# Nanobody mutations against a Snodgrassella transcriptional regulator

The binder, a 122-residue nanobody, covered a surface of helices and adjoining loops on a transcriptional regulator from Snodgrassella. The target sequence may represent one domain of that protein.

Target: MNIYIQKAIKKVGSQAKLARKLKISKGAVSSWLRGINNVPPKKALEIEKLTNISAISIVFPDRENKNDNPSKPDFE

Starting nanobody: QVQLQESGGGSVQAGGSLTLSCAASGYGFRREVSGWFRQAPGKENEGVAAINLSDGYATYADSVKGRFTISRDNAKDTVYLRMNSLKPEDTAIYYCASLILDESTGGRKQYWGQGTQVTVSS

Predicted complex (target, then binder):
Amino acid sequence: MNIYIQKAIKKVGSQAKLARKLKISKGAVSSWLRGINNVPPKKALEIEKLTNISAISIVFPDRENKNDNPSKPDFE
Amino acid sequence: QVQLQESGGGSVQAGGSLTLSCAASGYGFRREVSGWFRQAPGKENEGVAAINLSDGYATYADSVKGRFTISRDNAKDTVYLRMNSLKPEDTAIYYCASLILDESTGGRKQYWGQGTQVTVSS
Repeated sequence: MNIYIQKAIKKVGSQAKLARKLKISKGAVSSWLRGINNVPPKKALEIEKLTNISAISIVFPDRENKNDNPSKPDFE
Repeated sequence: QVQLQESGGGSVQAGGSLTLSCAASGYGFRREVSGWFRQAPGKENEGVAAINLSDGYATYADSVKGRFTISRDNAKDTVYLRMNSLKPEDTAIYYCASLILDESTGGRKQYWGQGTQVTVSS
């Protein structure tokens, strides 16, 4: 789940409202929320302008390294 | 599997410039979006810039707009962060990140490099 999309939906009011403001389908918003599709940087910037939520966080919601790299950044 | 390797970090005086590189290696994967994060000691990581690799569309943190430029060279599987007008506040470890599609499974994962240090002296 993309927690930054969840926060954006809460700030705007609903998935349907966010979809209308972005001129996209509700299904596209749902796919972003569920983590099925990535959020394109252009749409992430549009969401940032609407909500003040970082576009870069929206594009990269997972702070943990998911590859099998033995060295990964320690964020927190 | 994919590996990301940052390079180009170092020490510069305030007002100076550096260019970071992030080279991806591997096969059977397609990089879709790449970006840069940074972490200064005692602070949370901060997203710096991101770029859509198919069309080149970029976005930036407010703190770096007008000073930093992200770009890509898809033939070399490399993204760049050109940093101009550097300030002591830009001192951090800079990490490359990519959202990568595994073409054999259709799955997407975020990958991170190991980081490169940038130090800006006043």

Numbering is sequential along each chain, not by an antibody scheme. All structures and binding effects were model predictions, and experiments might show otherwise. Each design was made from, and compared with, the current lead, initially the starting nanobody.

## 1. Tyr57 to Phe

Binder Tyr57, in CDR2, lay against target Pro41, Lys42 and Leu45. Mutation to Phe left predicted binding about as it was, and the lead stood. The ring kept the same partners, suggesting that the hydroxyl contributed little.

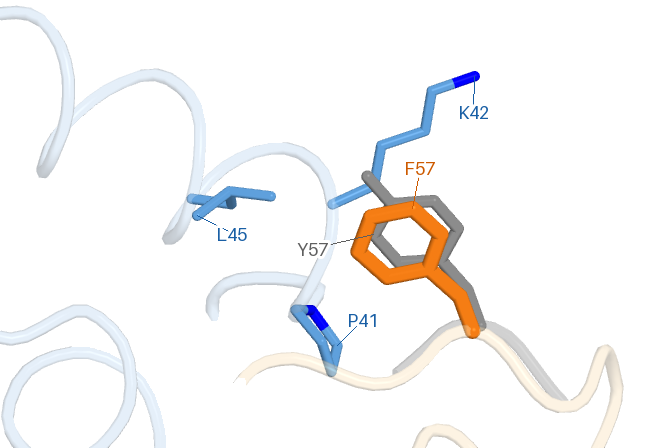
Tyr57 to Phe beside target Pro41, Lys42 and Leu45, with the old side chain gray, the new one orange and target residues blue. Dashes in these pictures mark polar contacts in a single prediction; only those that persist from model to model count as bonds in the text.

## 2. Gln110 to Lys

Gln110, in CDR3, touched target Phe60 and Asp62 and hydrogen-bonded to the latter's backbone. All told, the Lys variant was predicted to bind more weakly and was discarded. It could not be placed reliably on the target. A neutral amide may suit this site better than a positive charge, despite the nearby aspartate.

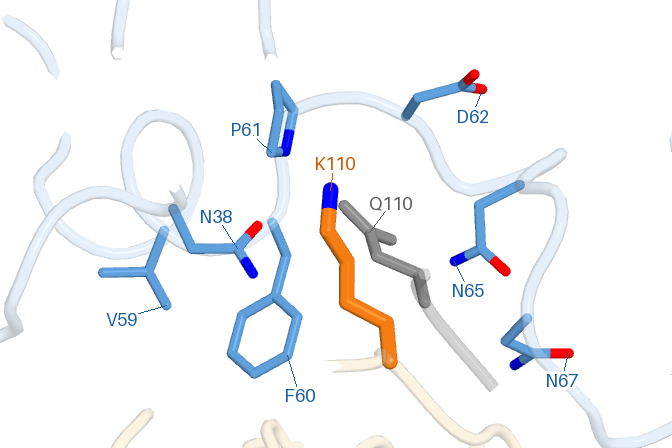
Gln110 to Lys near target Phe60, Pro61 and Asp62.

## 3. Ser34 to Ala and Ala50 to Leu

Ser34 in CDR1 grazed target Phe60, while Ala50 in CDR2 grazed Ile56 and Phe60. With Ala and Leu in their respective places, the result was a predicted loss against the current lead.

Ala34 made no steady contact. Leu50 packed against target Ile56 and Phe60, but the nanobody shifted: its Arg108 reached target Asn38, while its Val33 left Phe60 and its Tyr57 left Pro41. Added bulk may have displaced useful packing, although neither mutation was isolated here.

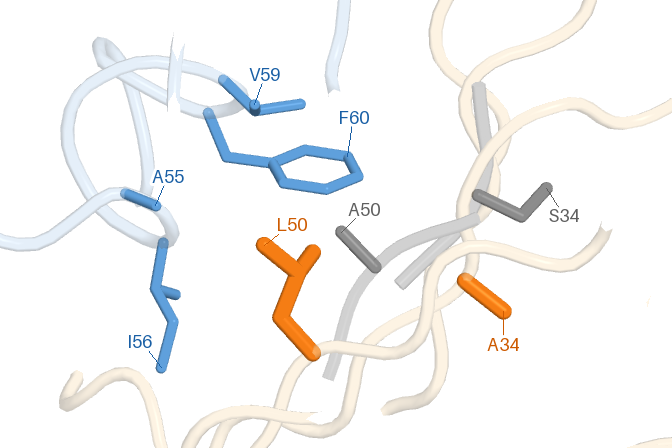
Ala50 to Leu and Ser34 to Ala near target Ile56, Val59 and Phe60.

## 4. Asn52 to Asp and Leu99 to Lys

Asn52 in CDR2 rested on target Pro41, and Leu99 in CDR3 on Asn38 and Phe60. The variant with Asp52 and Lys99 had better predicted binding and became the current lead.

Asp52 stayed on target Pro41. Lys99 retained both of leucine's partners and added a hydrogen bond to the backbone of target Val59. Lysine can pack with its carbon chain while its amine reaches a carbonyl, which may have helped, but the gain belonged to the pair.

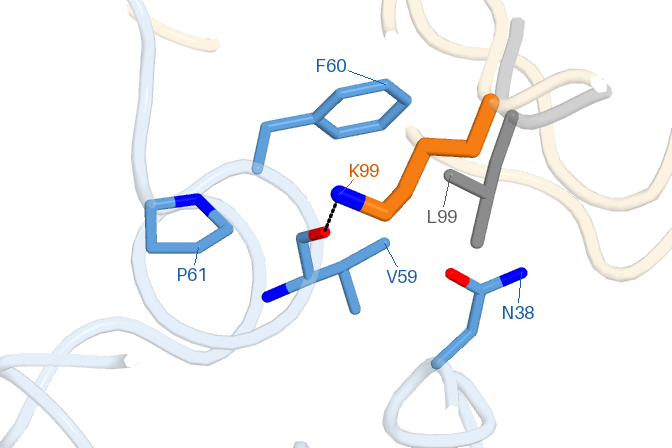
Leu99 to Lys near target Asn38, Val59 and Phe60.

## 5. Arg108 to Asp

Arg108, in CDR3, only brushed target Ile36, Asn37 and Asn38. Replacing it with Asp worsened predicted binding, so Arg was retained. Both Asp108 and binder Lys99 gained hydrogen bonds to target Asn38, and the contacts therefore did not explain the loss.

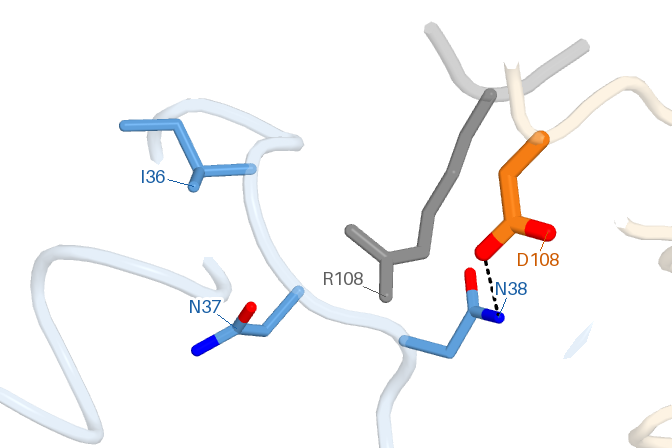
Arg108 to Asp beside target Ile36, Asn37 and Asn38.

## 6. Val33 to Ile

Val33, in CDR1, sat against target Pro41, Val59 and Phe60. Mutation to Ile strengthened predicted binding and was carried forward. Ile33 kept those contacts and also reached target Asn38. The extra methylene probably filled this largely nonpolar site more fully while preserving the branched shape.

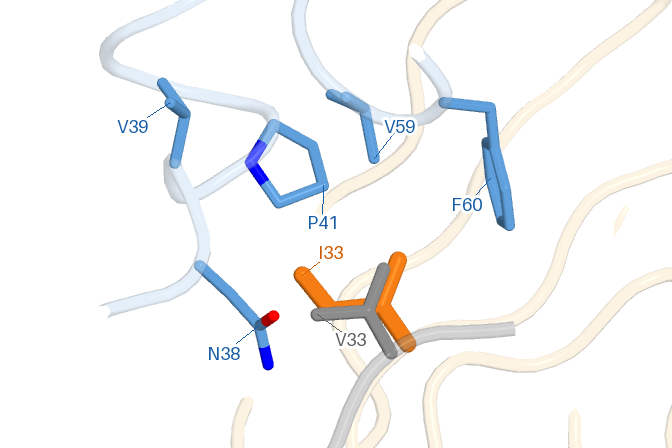
Val33 to Ile among target Asn38, Pro41, Val59 and Phe60.

## 7. Gly35 to Lys and Arg108 to Lys

Binder Gly35, in CDR1, lightly touched target Phe60, and Arg108 skimmed the loop from Ile36 to Asn38. Overall, the double Lys variant bound more weakly in the model and was set aside.

Lys35 packed against target Asn38, Val59 and Phe60, hydrogen-bonding to Asn38 and the Val59 backbone, while Lys108 bonded to Asn37. However, the nanobody moved. Its Ile33 exchanged target Pro41 and Val59 for Pro40, and its Glu32 lost a hydrogen bond to Asn38. The new contacts apparently did not compensate for those displaced.

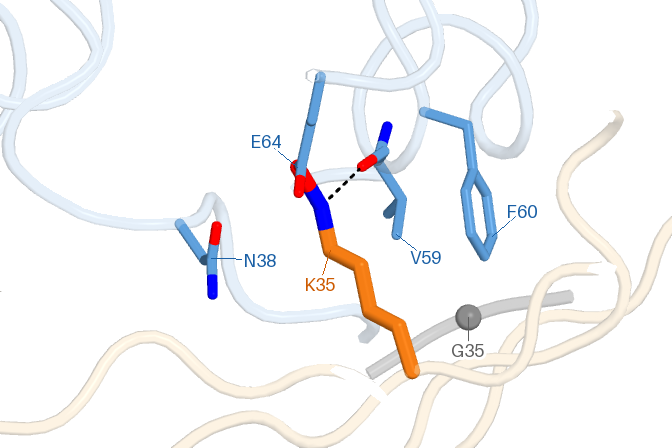
Gly35 to Lys near target Asn38, Val59 and Phe60.

## 8. Lys99 to Thr and Gln110 to Arg

Both Lys99 and Gln110 touched target Phe60, and they hydrogen-bonded to the target backbone at Val59 and Asp62, respectively. Lys99 also touched Asn38. Introducing Thr99 and Arg110 produced a large predicted loss, leaving the lead unchanged.

Thr99 contacted only target Asn38, Arg110 only Phe60, and both backbone bonds disappeared. Threonine was probably too short, and arginine may have shared lysine's poor fit at position 110, but their effects could not be separated.

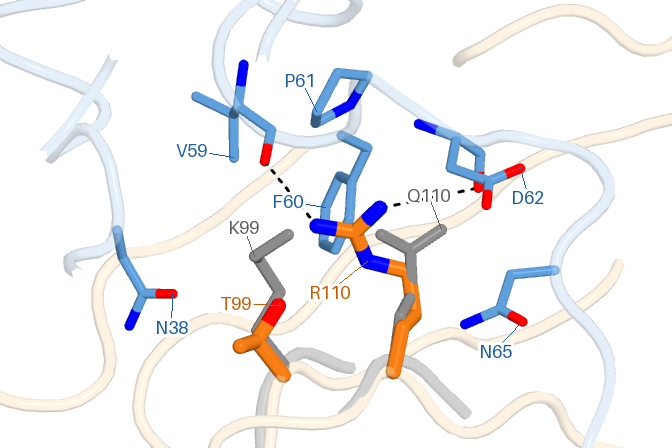
Gln110 to Arg and Lys99 to Thr near target Asn38, Val59, Phe60 and Asp62.

## 9. Ser34 to Arg and Asp52 to Tyr

Ser34 had marginal contact with target Phe60, and Asp52 lay on Pro41. The variant carrying Arg34 and Tyr52 was predicted to bind far worse and was dropped. No dependable binding arrangement emerged. Both replacements were much larger, so either could have crowded the interface.

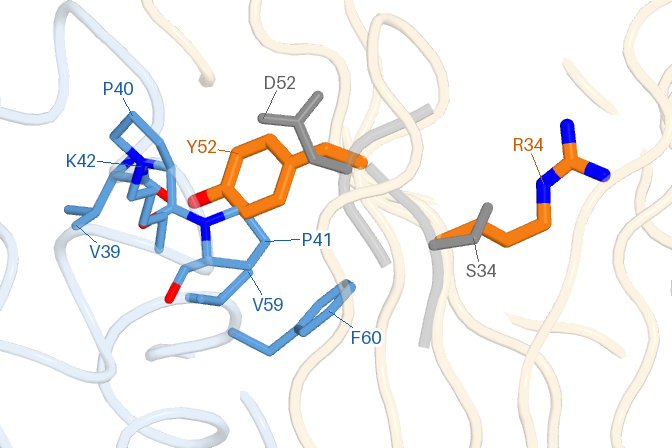
Asp52 to Tyr and Ser34 to Arg, laid onto the lead's pose near target Pro41, Val59 and Phe60.

## 10. Tyr57 to Phe

Tyr57 still contacted target Pro41, Lys42 and Leu45, now in a lead containing Ile33, Asp52 and Lys99. With Phe substituted, predicted binding improved, and this design became the current lead.

The ring's partners were unchanged. A fully nonpolar ring may suit proline, leucine and the carbon chain of lysine, but the contacts did not reveal why the same mutation had been neutral in design 1.

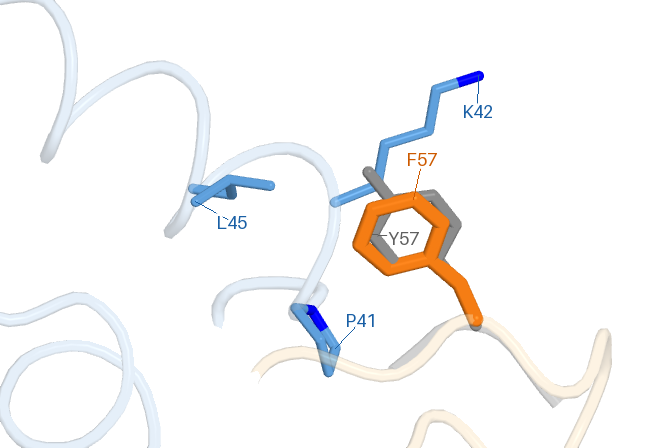
Tyr57 to Phe against target Pro41, Lys42 and Leu45.

## 11. Ser34 to Ala

Ser34 sat at the edge of target Phe60. Mutation to Ala alone left predicted binding essentially level and was not adopted. Ala34 remained just as peripheral. Binder Lys99 lost its bond to the target Val59 backbone, while binder Asn45 and Gln110 gained contacts with target Arg63 and Asp62, respectively, perhaps in compensation. This neutral result pointed to Leu50 as the likelier problem in design 3.

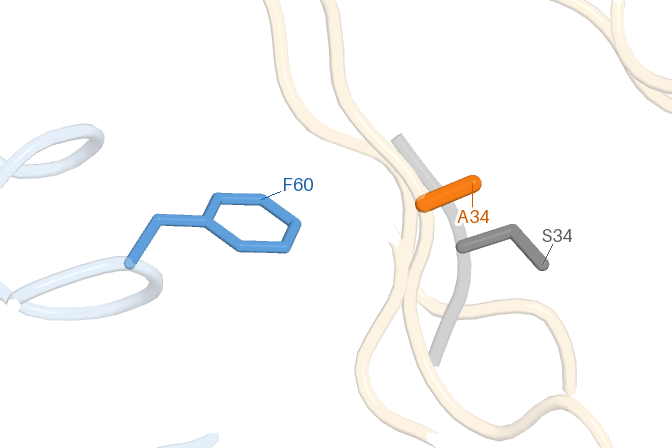
Ser34 to Ala beside target Phe60.

## 12. Arg108 to Asp and Tyr111 to Asp

In CDR3, Arg108 brushed target Ile36 to Asn38, and Tyr111 brushed Ser71. On balance, the double Asp variant was predicted to bind more weakly and was rejected. The nanobody shifted, with Asp108 against target Asn38 and Asp111 lacking a steady partner. The loss agreed with that for Asp108 alone, leaving the role of Asp111 unresolved.

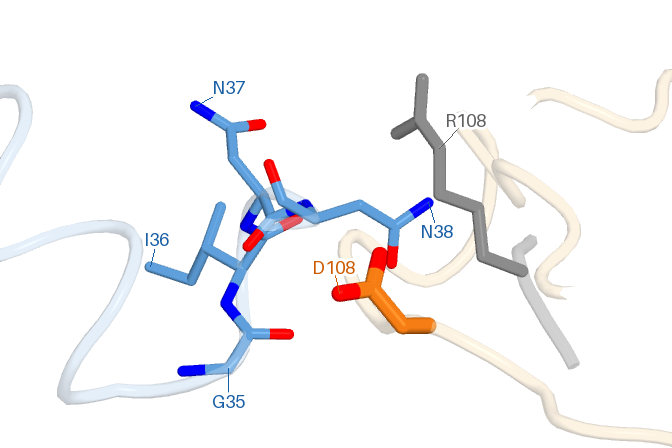
Arg108 to Asp beside target Ile36, Asn37 and Asn38.

## 13. Ile33 to Arg and Lys99 to Leu

Ile33 and Lys99 both contacted target Asn38 and Phe60. Ile33 also touched Pro41 and Val59, and Lys99 bonded to the Val59 backbone. Combining Arg33 with Leu99 gave a large predicted loss, and the lead stood.

The model found no convincing placement. Because the starting nanobody had accommodated Leu99, a charge at the largely nonpolar site of residue 33 was the more plausible cause.

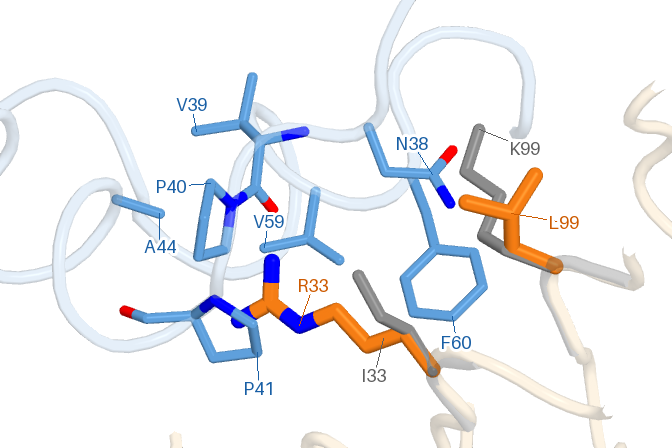
Ile33 to Arg and Lys99 to Leu, laid onto the lead's pose near target Asn38, Pro41, Val59 and Phe60.

## 14. Gly35 to Trp

Binder Gly35 made only glancing contact with target Phe60. The Trp variant had far weaker predicted binding and was not kept. Its position on the target was uncertain. Together with the shift in the Lys35 design, this suggested that glycine left necessary room for target Phe60.

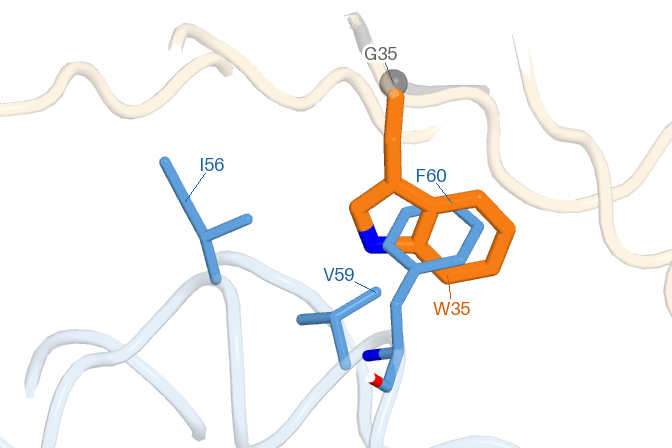
Gly35 to Trp, laid onto the lead's pose near target Ile56, Val59 and Phe60.

## 15. Ile33 to Arg

Ile33 bridged target Asn38, Pro41, Val59 and Phe60. With Arg as the sole mutation, predicted binding worsened greatly, so Ile stayed.

The nanobody repositioned, placing Arg33 against target Ile56 and Phe60 with a hydrogen bond to the Phe60 backbone. Binder Glu32 and Lys99 lost their hydrogen bonds, and binder Phe37 left target Arg63. The original site apparently could not accommodate a long, charged side chain, which could also account for design 13.

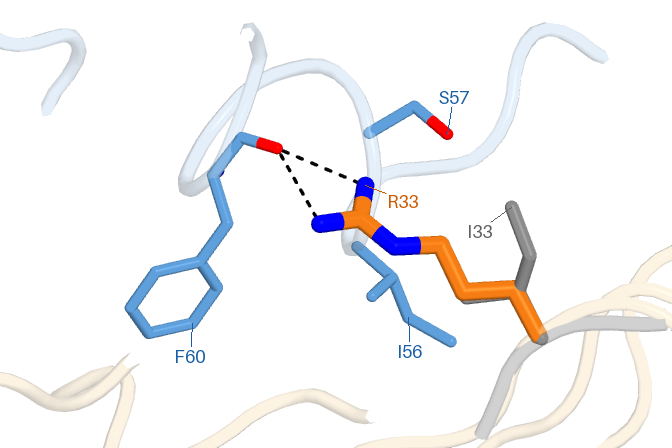
Ile33 to Arg near target Ile56, Ser57 and Phe60, with the old binder laid onto the new pose.

## 16. Tyr111 to Phe

Tyr111 scarcely reached target Ser71. Changing it to Phe had little effect on predicted binding, and the lead was retained. Phe111 grazed target Asn69 instead, suggesting that the hydroxyl mattered little at this edge.

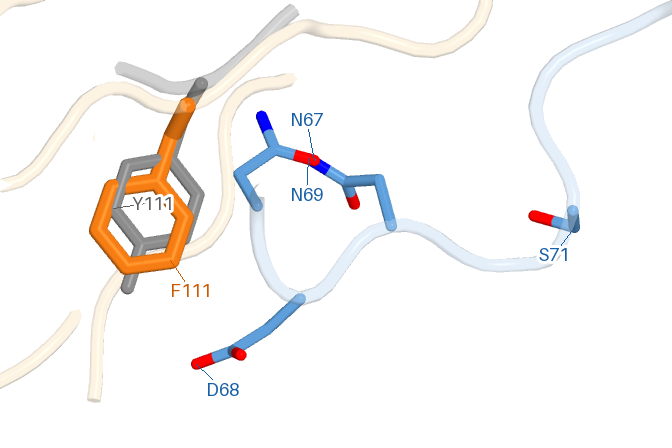
Tyr111 to Phe near target Asn69 and Ser71.

## 17. Lys99 to Pro

Lys99 lay along target Asn38 and Phe60, hydrogen-bonded to the Val59 backbone. In sum, the Pro variant was predicted to bind more weakly and was discarded.

Pro99 kept only target Phe60. The nanobody shifted, and although its Ala50 gained contact with Phe60 and its framework with the target's tail, its Ala97 and Gln110 both left Phe60. Proline's short reach and constrained backbone probably disturbed CDR3 packing.

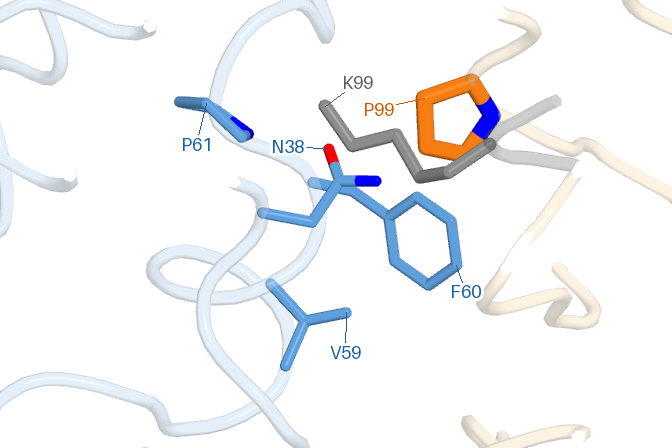
Lys99 to Pro near target Asn38, Val59 and Phe60.

## The final design and what the target favors

Design 10 was the best overall, with far better predicted binding than the start and a confidently modelled interface. It carried Val33 to Ile, Asn52 to Asp, Tyr57 to Phe and Leu99 to Lys.

Final nanobody: QVQLQESGGGSVQAGGSLTLSCAASGYGFRREISGWFRQAPGKENEGVAAIDLSDGFATYADSVKGRFTISRDNAKDTVYLRMNSLKPEDTAIYYCASKILDESTGGRKQYWGQGTQVTVSS

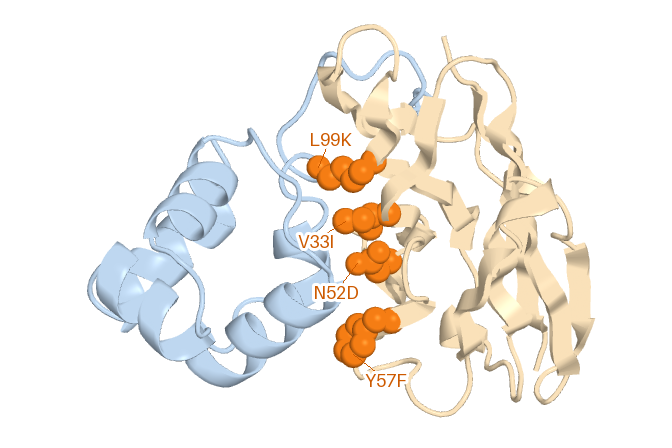
The final complex, with the target pale blue, the binder pale orange and side chains differing from the start as orange spheres.

The predictions favored close packing around target Phe60, supplied by binder Ile33, Phe37, Ala97, Lys99 and Gln110, and coverage of target Pro41 by Ile33, Asp52 and Phe57. The preferred binder residues were a branched nonpolar side chain at 33, an aromatic ring at 57 and a neutral amide at 110. A long side chain with a hydrogen-bonding tip at 99 and a compact one at 52 were favored as a pair.

They also favored keeping Gly35 and Arg108 and leaving positions 34 and 50 small, although the evidence against bulk at those last two sites came from paired mutations. The changes to avoid were positive charge at 33 or 110, bulk at 35, Asp at 108 and Pro at 99. Additional hydrogen bonds brought no predicted benefit when they came at the expense of the packing on target Pro41, Val59 and Phe60.